# Designing an antibody against a VOC family protein

The target is a VOC family protein from Maritimibacter sp.: MTTQPLVVWTELPVRDVASAAAFYDAVLGTKTTVDTSGPMPMANIGDMIDGVGCSLFEGTPGAATLAHFAVPALEAATERLTAAGGTVEGDAIEIPVGRFVYAADPDGNRIGLFEAKQAA

The starting antibody Fv (heavy chain H: and light chain L:, each numbered sequentially; residues without a prefix are the target's): VH: EVQLVESGGGLVQPGGSLRLSCAASGFTFSDSDIHWVRQAPGKGLEWVAYILTFSGKTDYADSVKGRFTISADTSKNTAYLQMNSLRAEDTAVYYCSRLFYFGIGLRVFAYWGQGTLVTVSS VL: DIQMTQSPSSLSASVGDRVTITCRASQAIIDYLAWYQQKPGKAPKLLIYAADRLASGVPSRFSGSGSGTDFTLTISSLQPEDFATYYCQSYYSGYTFGQGTKVEIK

This is the structural model for those sequences.
């Protein structure tokens, strides 16, 4: 039985997205575009859209990285999360590749649960 | 730059019908959400409906369910609000809007059109 | 559904005044709250997201605070362009707006 990846994406809070993008580009040898077209700056390190990537956003410096975990069925996973002492934070968000929720574990770490769109 | 332009507003009698259009540019329309939010004269904002263009999923406020239908034509980058069985309380400026969402649970109406006025009166 | 109640519904103030507007949610919404400014004949403009973060291009005289059920928008020194109606909005579940607070020149 093959297993799916556990973590499929990450979000990293930083004080300043442009400075953080430059830092990670220097460390990783990447080139990162900062998107300033929305209400807050954001960037994907290395402009990655493929594999397990990392999005930078303005947040509390030093806060935990927010991991998005893949689940086969979002509603079932959120039921198990709540039964285990976690908290679902708001409604599911639908995107072209699937849907996800934000949640908190019992220690208050923010996480995501992601259900990929099934291939035809 | 994201632009949303509403059209199709006007004067209509109670019980009548009207179709609003929201022409969109500056983003990938086929992978998007489009919302309608209305504002009666001198009143506050009321969310009306949304469509997810990539799936066709829709939802409506209770006040308009069964009377209004939201749709999208991705070949024209345009969303529509078909309004049937119009009532005086539907008189409002109708805005189309698009969410910005990413990280930390953020889902805010960051992108708005200029609105189109619908007047329902005898 | 989450109900959002703003207070006051209107206020009169002078240029330079400190203005405070409150918003109460009918249930806890963490910090999933936005503030919008709307001038007559114009679309709403996002001011604050996540209860206390300024949207890009919003002047620093605007600030937000609160979490859970009680939230505040503050304008530290009112400017002529700040005479407008302000709306809070929950995005925790659904998209509920407060009824608005009109800020008028005294």
């Amino acid at each position: 039985m093959t297993t799916q990846p556990l973590v499929v994406w990450t979000e990293l809070p930083v004080r300043d997205v442009a400075s953080a993008a430059a830092f990670y580009d220097a460390v990783l040898g990447t080139k990162t575009t900062v998107d300033t077209s929305g209400p807050m700056p954001m960037a994907n390190i290395g402009d990655m859209i493929d594999g397990v990537g990392c999005s930078l956003f303005e947040g509390t410096p030093g806060a935990a990285t927010l991991a998005h975990f893949a689940v086969p069925a979002l509603e079932a996973a959120t039921e198990r999360l709540t039964a285990a002492g976690g908290t679902v934070e708001g409604d599911a968000i639908e995107i072209p590749v699937g849907r996800f929720v934000y949640a908190a574990d019992p220690d208050g770490n923010r996480i995501g649960l992601f259900e990929a769109k099934q291939a035809a | 730059e994201v632009q949303l332009v509403e059209s199709g507003g006007g004067l209509v009698q109670p019980g009548g019908s009207l179709r609003l259009s929201c022409a969109a540019s500056g983003f990938t329309f086929s992978d998007s959400d489009i919302h309608w939010v209305r504002q009666a004269p001198g009143k506050g904002l009321e969310w009306v409906a949304y469509i997810l263009t990539f799936s066709g999923k829709t939802d409506y406020a209770d006040s308009v369910k069964g009377r209004f239908t939201i749709s999208a034509d991705t070949s024209k980058n345009t969303a529509y609000l078909q309004m049937n069985s119009l009532r005086a309380e539907d008189t409002a400026v109708y805005y189309c809007s698009r969410l910005f969402y990413f990280g930390i649970g953020l889902r805010v109406f960051a992108y708005w059109g200029q609105g189109t006025l619908v007047t329902v009166s005898s | 559904d989450i109900q959002m109640t703003q207070s006051p519904s209107s206020l009169s103030a002078s240029v330079g005044d400190r203005v405070t507007i409150t918003c109460r949610a009918s249930q806890a919404i963490i910090d999933y709250l936005a503030w919008y400014q709307q001038k007559p004949g114009k679309a709403p403009k996002l001011l604050i997201y996540a209860a206390d973060r300024l949207a890009s291009g919003v002047p620093s005289r605007f600030s937000g605070s609160g979490s859970g059920t009680d939230f505040t928008l503050t304008i530290s020194s009112l400017q002529p362009e700040d005479f407008a109606t302000y709306y809070c909005q929950s995005y925790y579940s659904g998209y509920t707006f407060g009824q608005g607070t009109k800020v008028e020149i005294k």

Every structure and binding outcome here is a computed prediction, not a measurement.

1. Asparagine in place of H:Tyr101, serine in place of H:Gly103 and alanine in place of H:Gly105, all in CDR-H3, leave the score about level. H:Ser103 keeps the hydrogen bonds that the glycine backbone made to target Glu11 and Tyr102, and H:Ala105 makes no lasting contact. Position H:101 moves from Ile93 to Met42 while H:Phe102 does the reverse, so the loop seems to trade contacts evenly. The starting design remains the parent.

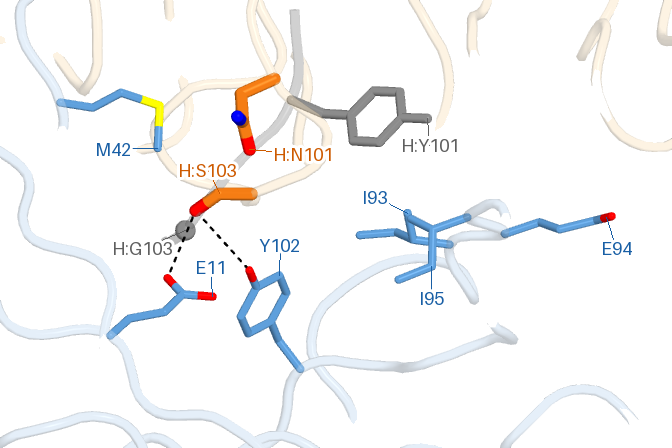
Serine in place of H:Gly103 and asparagine in place of H:Tyr101 near Glu11, Met42, Ile93 and Tyr102, with old side chains gray, new ones orange and target residues blue. These views use one predicted model apiece and draw its polar contacts as dashes; the text counts only contacts that most of the models share.

2. Tyrosine in place of H:Phe100, arginine in place of L:Tyr32 and alanine in place of L:Ser93 are expected to hurt badly. No reliable complex is predicted, so only the parent offers clues. There H:Phe100 lies against Gly38, Pro39, Met40 and Met42, a nonpolar patch that may not suit a hydroxyl. L:Tyr32 hydrogen-bonds to Glu89 and Arg110, and L:Ser93 to Asp91. Alanine cannot make that bond, and arginine could repel Arg110.

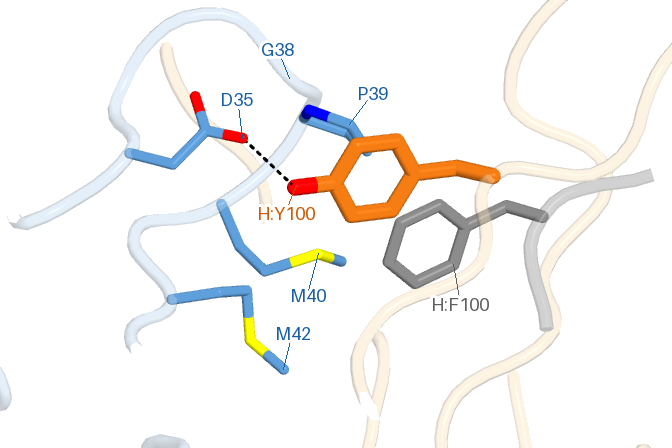
Tyrosine in place of H:Phe100, beside Gly38, Pro39, Met40 and Met42.

3. With asparagine in place of H:Lys57 and valine in place of L:Tyr32, the design is far inferior by the score. Its position on the target is uncertain. Neutral asparagine cannot reproduce the lysine's salt bridge to Glu94, and valine has no hydroxyl for Glu89 or Arg110. Either loss could be responsible.

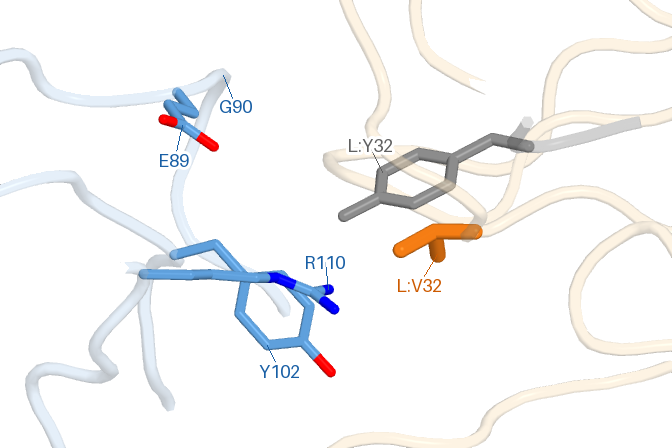
Valine in place of L:Tyr32, with Glu89, Gly90, Tyr102 and Arg110.

4. Tyrosine in place of H:Ile104 and serine in place of H:Gly105 are expected to hurt greatly. The prediction settles on no dependable binding mode. In the parent, the isoleucine rests on Phe57 and bonds through its backbone to Arg110, while the glycine grazes Tyr102 and Arg110. Larger side chains may crowd this part of CDR-H3.

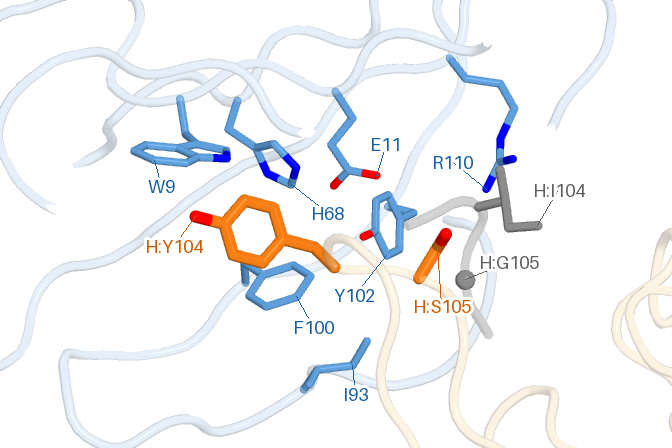
Tyrosine in place of H:Ile104 and serine in place of H:Gly105, laid onto the parent's pose near Glu11, Tyr102 and Arg110.

5. A design with tyrosine in place of H:Gly105 and leucine in place of L:Tyr32 is much inferior by the score. It too cannot be placed with confidence. A ring may not fit where glycine sat, and leucine cannot supply the hydrogen bonds of L:Tyr32. Three replacements of that tyrosine have now fared poorly, though none was tried alone.

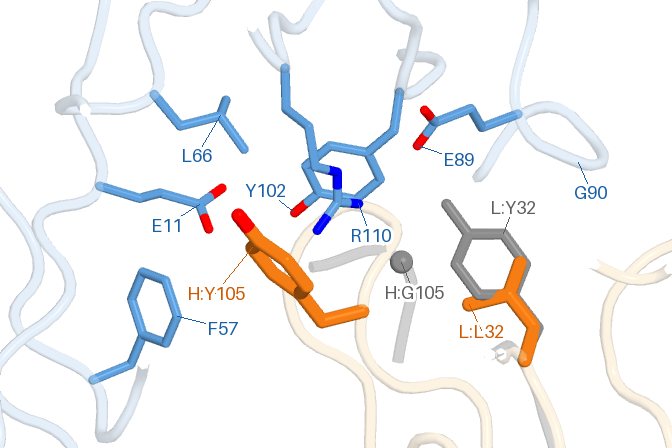
Leucine in place of L:Tyr32 and tyrosine in place of H:Gly105, laid onto the parent's pose near Glu89, Tyr102 and Arg110.

6. Isoleucine in place of L:Ala55, phenylalanine in place of L:Ser56 and lysine in place of L:Gly94 are expected to hurt. In CDR-L2, the isoleucine packs against Pro39 and the phenylalanine reaches Pro41, keeping the main-chain bond to Pro39 but losing the serine's side-chain bond. L:Leu46 slips off Pro39. In CDR-L3, lysine forms no salt bridge with Asp91, and the glycine's backbone bond to it disappears. The added packing apparently fails to repay these losses.

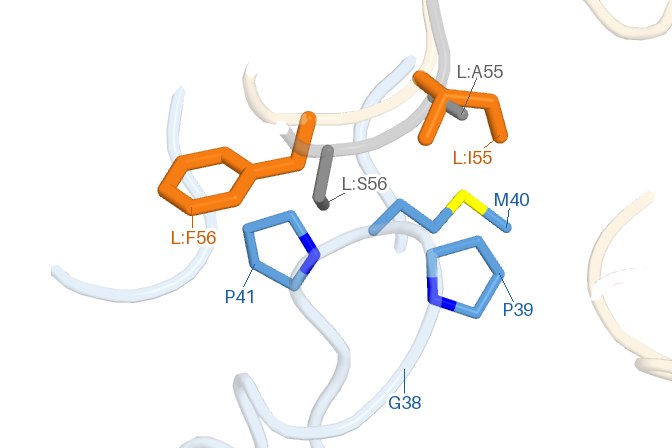
Isoleucine in place of L:Ala55 and phenylalanine in place of L:Ser56, beside Pro39 and Pro41.

7. Tyrosine in place of H:Phe54, proline in place of H:Gly103 and leucine in place of H:Ile104 are expected to help. H:Tyr54 stays on Ile95 and Pro96 and hydrogen-bonds to the Glu94 backbone. H:Pro103 exchanges the glycine's hydrogen bonds for packing against Glu11, Met40, Met42 and Phe57, and may stiffen the loop. H:Leu104 remains on Phe57, its backbone bond shifting from Arg110 to Glu11. The credit cannot be divided, and all three mutations enter the new parent.

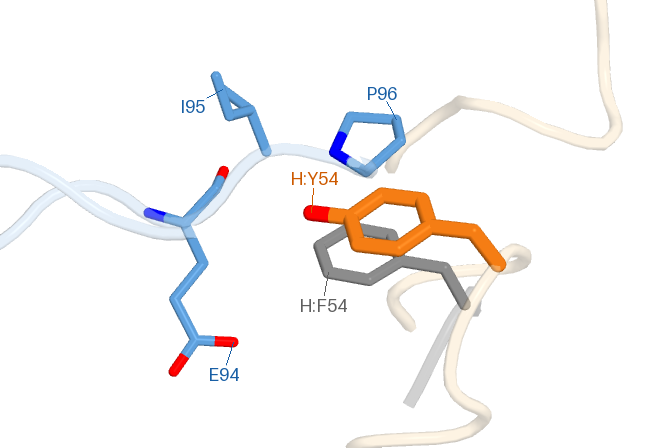
Tyrosine in place of H:Phe54, beside Glu94, Ile95 and Pro96.

8. Arginine in place of H:Leu52 and tyrosine in place of H:Phe102 give a design inferior by the score. The arginine forms a salt bridge with Glu94, but H:Lys57 loses its own, so one bridge merely replaces another. H:Tyr102 leaves target Glu11 and Phe100, packs against Met42 and Ser55, and hydrogen-bonds to Trp9 and Ser55. New polar contacts need not pay off, perhaps because the groups involved must first shed water.

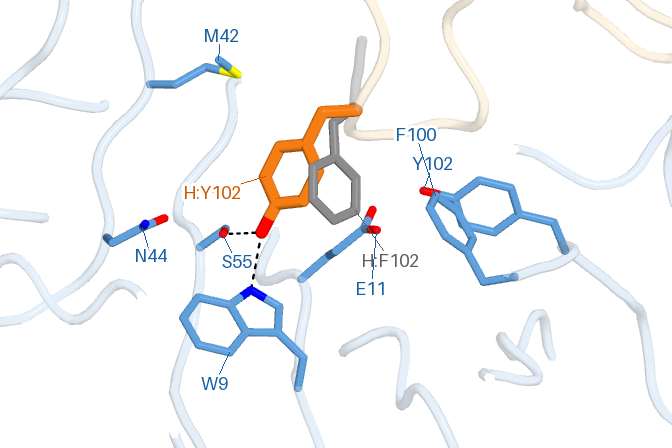
Tyrosine in place of H:Phe102, with target Trp9, Glu11, Met42, Ser55 and Phe100.

9. Leucine in place of H:Phe102, lysine in place of H:Arg107 and leucine in place of H:Tyr111 are expected to hurt severely. H:Leu102 moves from target Glu11 and Phe100 to Pro39, the lysine only brushes Ile93 where arginine packed, and H:Leu111 loses the tyrosine's faint contact with the Pro39 loop. H:Phe100 and H:Pro103 also leave Met40, suggesting that the smaller side chains unsettle CDR-H3 as a whole.

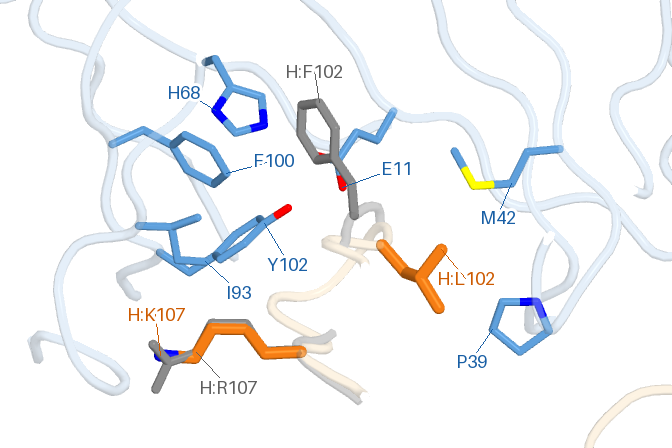
Leucine in place of H:Phe102 and lysine in place of H:Arg107, with target Glu11, Pro39, Ile93 and Phe100.

10. The design carrying valine in place of H:Pro103 and aspartate in place of L:Ser93 is inferior by the score. Valine keeps most of the proline's partners but misses Met42, and neighboring H:Phe102 loses its hold on target Glu11 and Phe100. The aspartate replaces a hydrogen bond to Asp91 with a close approach of two negative charges, a probable penalty.

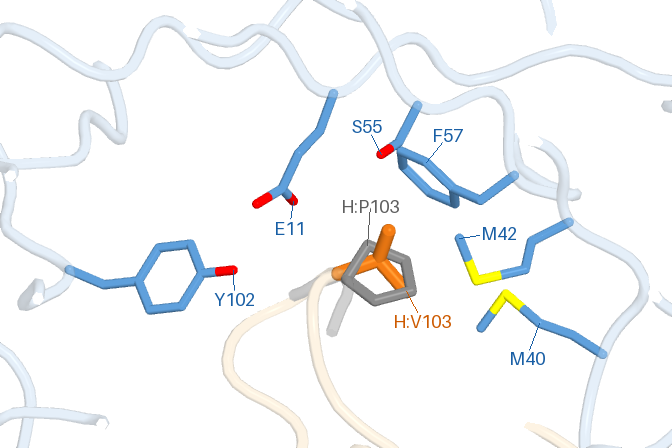
Valine in place of H:Pro103, with Glu11, Met40, Met42 and Phe57.

11. Leucine in place of H:Pro103, arginine in place of H:Gly105 and threonine in place of L:Ile30 are expected to hurt a great deal. The leucine abandons the proline's site for Ser55. The arginine loses the glycine's backbone bond to Tyr102 and brings positive charge close to Arg110, while the threonine no longer packs on Glu89. Salt bridges appear from H:Arg107 to Asp91 and from L:Asp31 to Arg110, but evidently do not compensate.

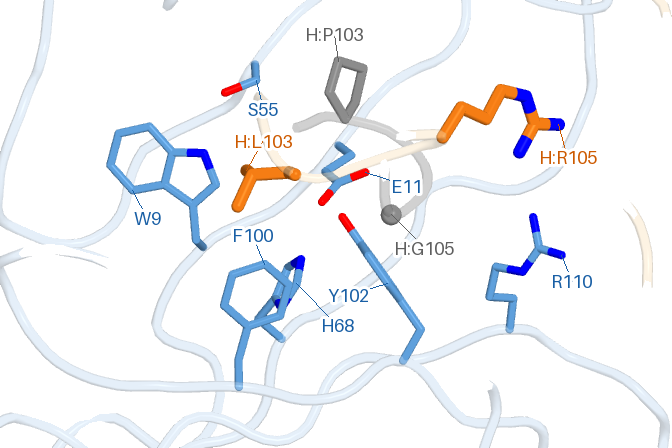
Leucine in place of H:Pro103 and arginine in place of H:Gly105, with Glu11, Ser55, Tyr102 and Arg110.

12. Glycine in place of H:Leu106 and phenylalanine in place of L:Tyr49 make the design superior by the score. The leucine was by now only grazing Met40, and the framework phenylalanine covers Pro39 and Met40 as tyrosine did. The gain may be indirect, with glycine letting CDR-H3 resettle: H:Leu104 adds packing against Tyr102 and Arg110, and H:Phe102 takes over Met40 from H:Pro103. Both mutations are carried forward.

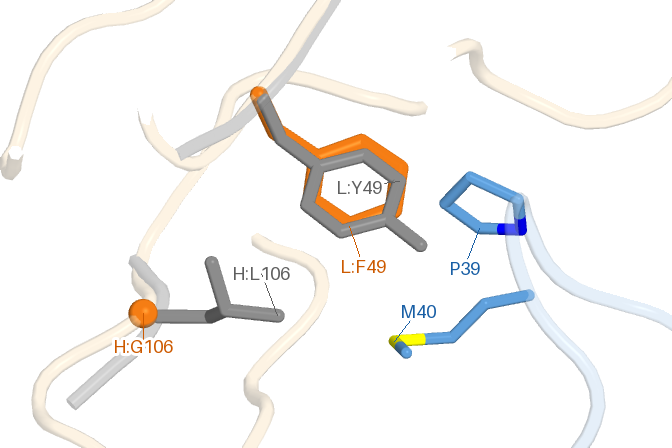
Phenylalanine in place of L:Tyr49 and glycine in place of H:Leu106, near Pro39 and Met40.

13. Valine in place of L:Ile30 and methionine in place of L:Gly94 are expected to hurt. The shorter valine loses contact with Glu89. Methionine, like lysine in design 6, forfeits the backbone bond to Asp91, which suggests that this bond needs a conformation favored by glycine.

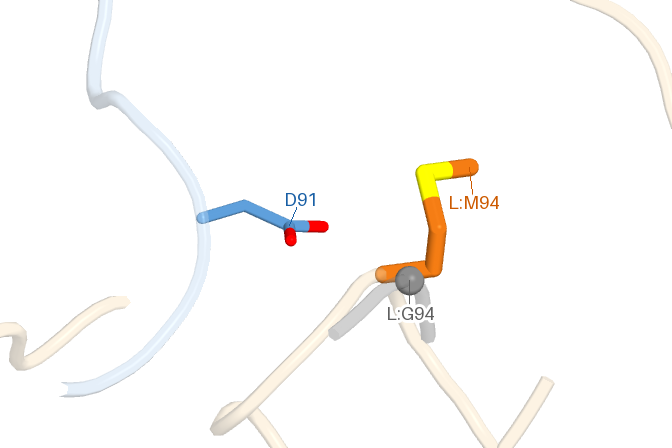
Methionine in place of L:Gly94, beside Asp91.

14. Valine in place of H:Gly105 and leucine in place of L:Tyr92 yield a design far inferior by the score. The leucine preserves the tyrosine's packing on Glu89 and Gly90 and its main-chain bond to Asp91, while the valine only skims Met40. Nearby, H:Leu104 leaves Tyr102 and L:Gly94 loses its bond to Asp91, although L:Tyr32 gains hydrogen bonds. These shifts do not fully explain so large a drop.

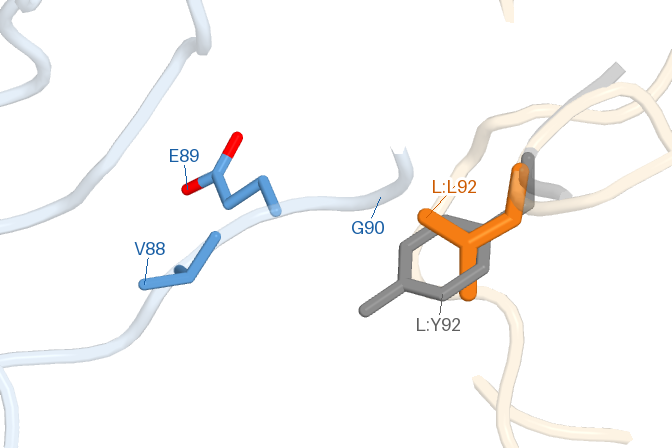
Leucine in place of L:Tyr92, with Val88, Glu89 and Gly90.

15. Phenylalanine in place of H:Tyr54 and leucine in place of L:Phe49 are expected to help. The restored phenylalanine gives up the hydrogen bond to Glu94 and packs along Glu94, Ile95 and Pro96, so that bond appears dispensable. Leucine covers Pro39 and Met40 without an aromatic ring. The contacts change too little to explain the gain, and this design becomes the parent.

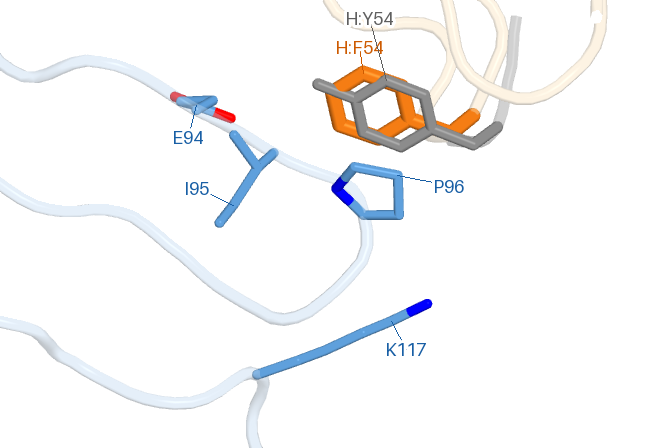
Phenylalanine in place of H:Tyr54, beside Glu94, Ile95 and Pro96.

16. Tyrosine in place of H:Lys57 and serine in place of H:Phe100 are expected to hurt heavily. The tyrosine loses the Glu94 salt bridge and finds no steady partner. Serine touches Pro39 but not Met40 or Met42, and L:Leu46 and L:Leu49 also come off Pro39. H:Phe102 moves onto Met42 and Phe57, apparently without making up for the missing ring.

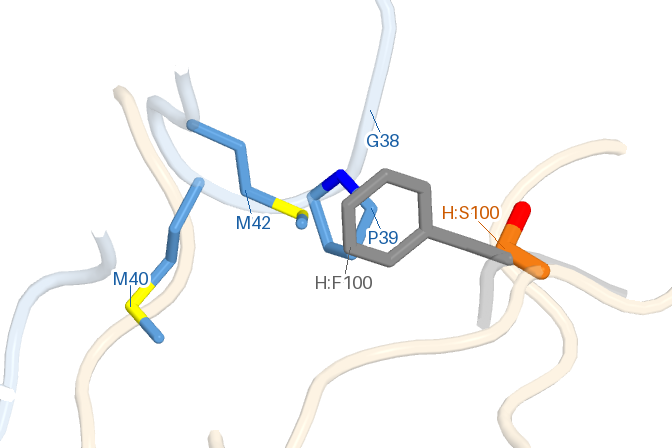
Serine in place of H:Phe100, with Pro39, Met40 and Met42.

Design 15 is the best overall, far superior to the start by the score and with a confidently predicted interface. It differs from the start at H:Pro103, H:Leu104, H:Gly106 and L:Leu49.

Its sequence is: VH: EVQLVESGGGLVQPGGSLRLSCAASGFTFSDSDIHWVRQAPGKGLEWVAYILTFSGKTDYADSVKGRFTISADTSKNTAYLQMNSLRAEDTAVYYCSRLFYFPLGGRVFAYWGQGTLVTVSS VL: DIQMTQSPSSLSASVGDRVTITCRASQAIIDYLAWYQQKPGKAPKLLILAADRLASGVPSRFSGSGSGTDFTLTISSLQPEDFATYYCQSYYSGYTFGQGTKVEIK

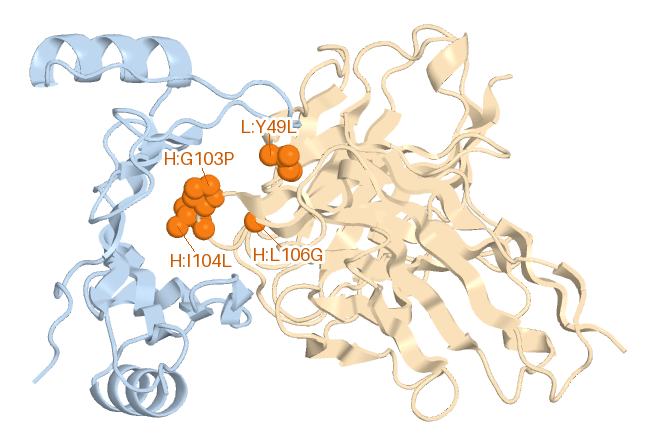
The final complex, with the target pale blue, the binder pale orange and side chains that differ from the start as orange spheres.

The predictions favor a nonpolar center, though mutations came in groups and each preference is an inference. Pro39, Met40 and Met42 are best covered by phenylalanines at H:100 and H:102 and leucines at L:46 and L:49. Around Phe57, the favored CDR-H3 has proline at H:103, leucine at H:104 reaching Leu66, Tyr102 and Arg110, and glycines at H:105 and H:106. Along Ile93 to Pro96, it is packing from H:Tyr101, H:Arg107 and H:Phe54 that persists, with a salt bridge from H:Lys57 to Glu94. The stretch from Glu89 to Asp91 suits packing from L:Ile30 and L:Tyr92 and hydrogen bonds from L:Tyr32, L:Ser93 and the backbone of L:Gly94.

The predictions disfavor anything larger than alanine at H:105, long side chains at L:94, hydroxyl-bearing replacements for H:Phe100, and the loss of L:Tyr32 or H:Lys57. They also argue against negative charge beside Asp91 and positive charge beside Arg110.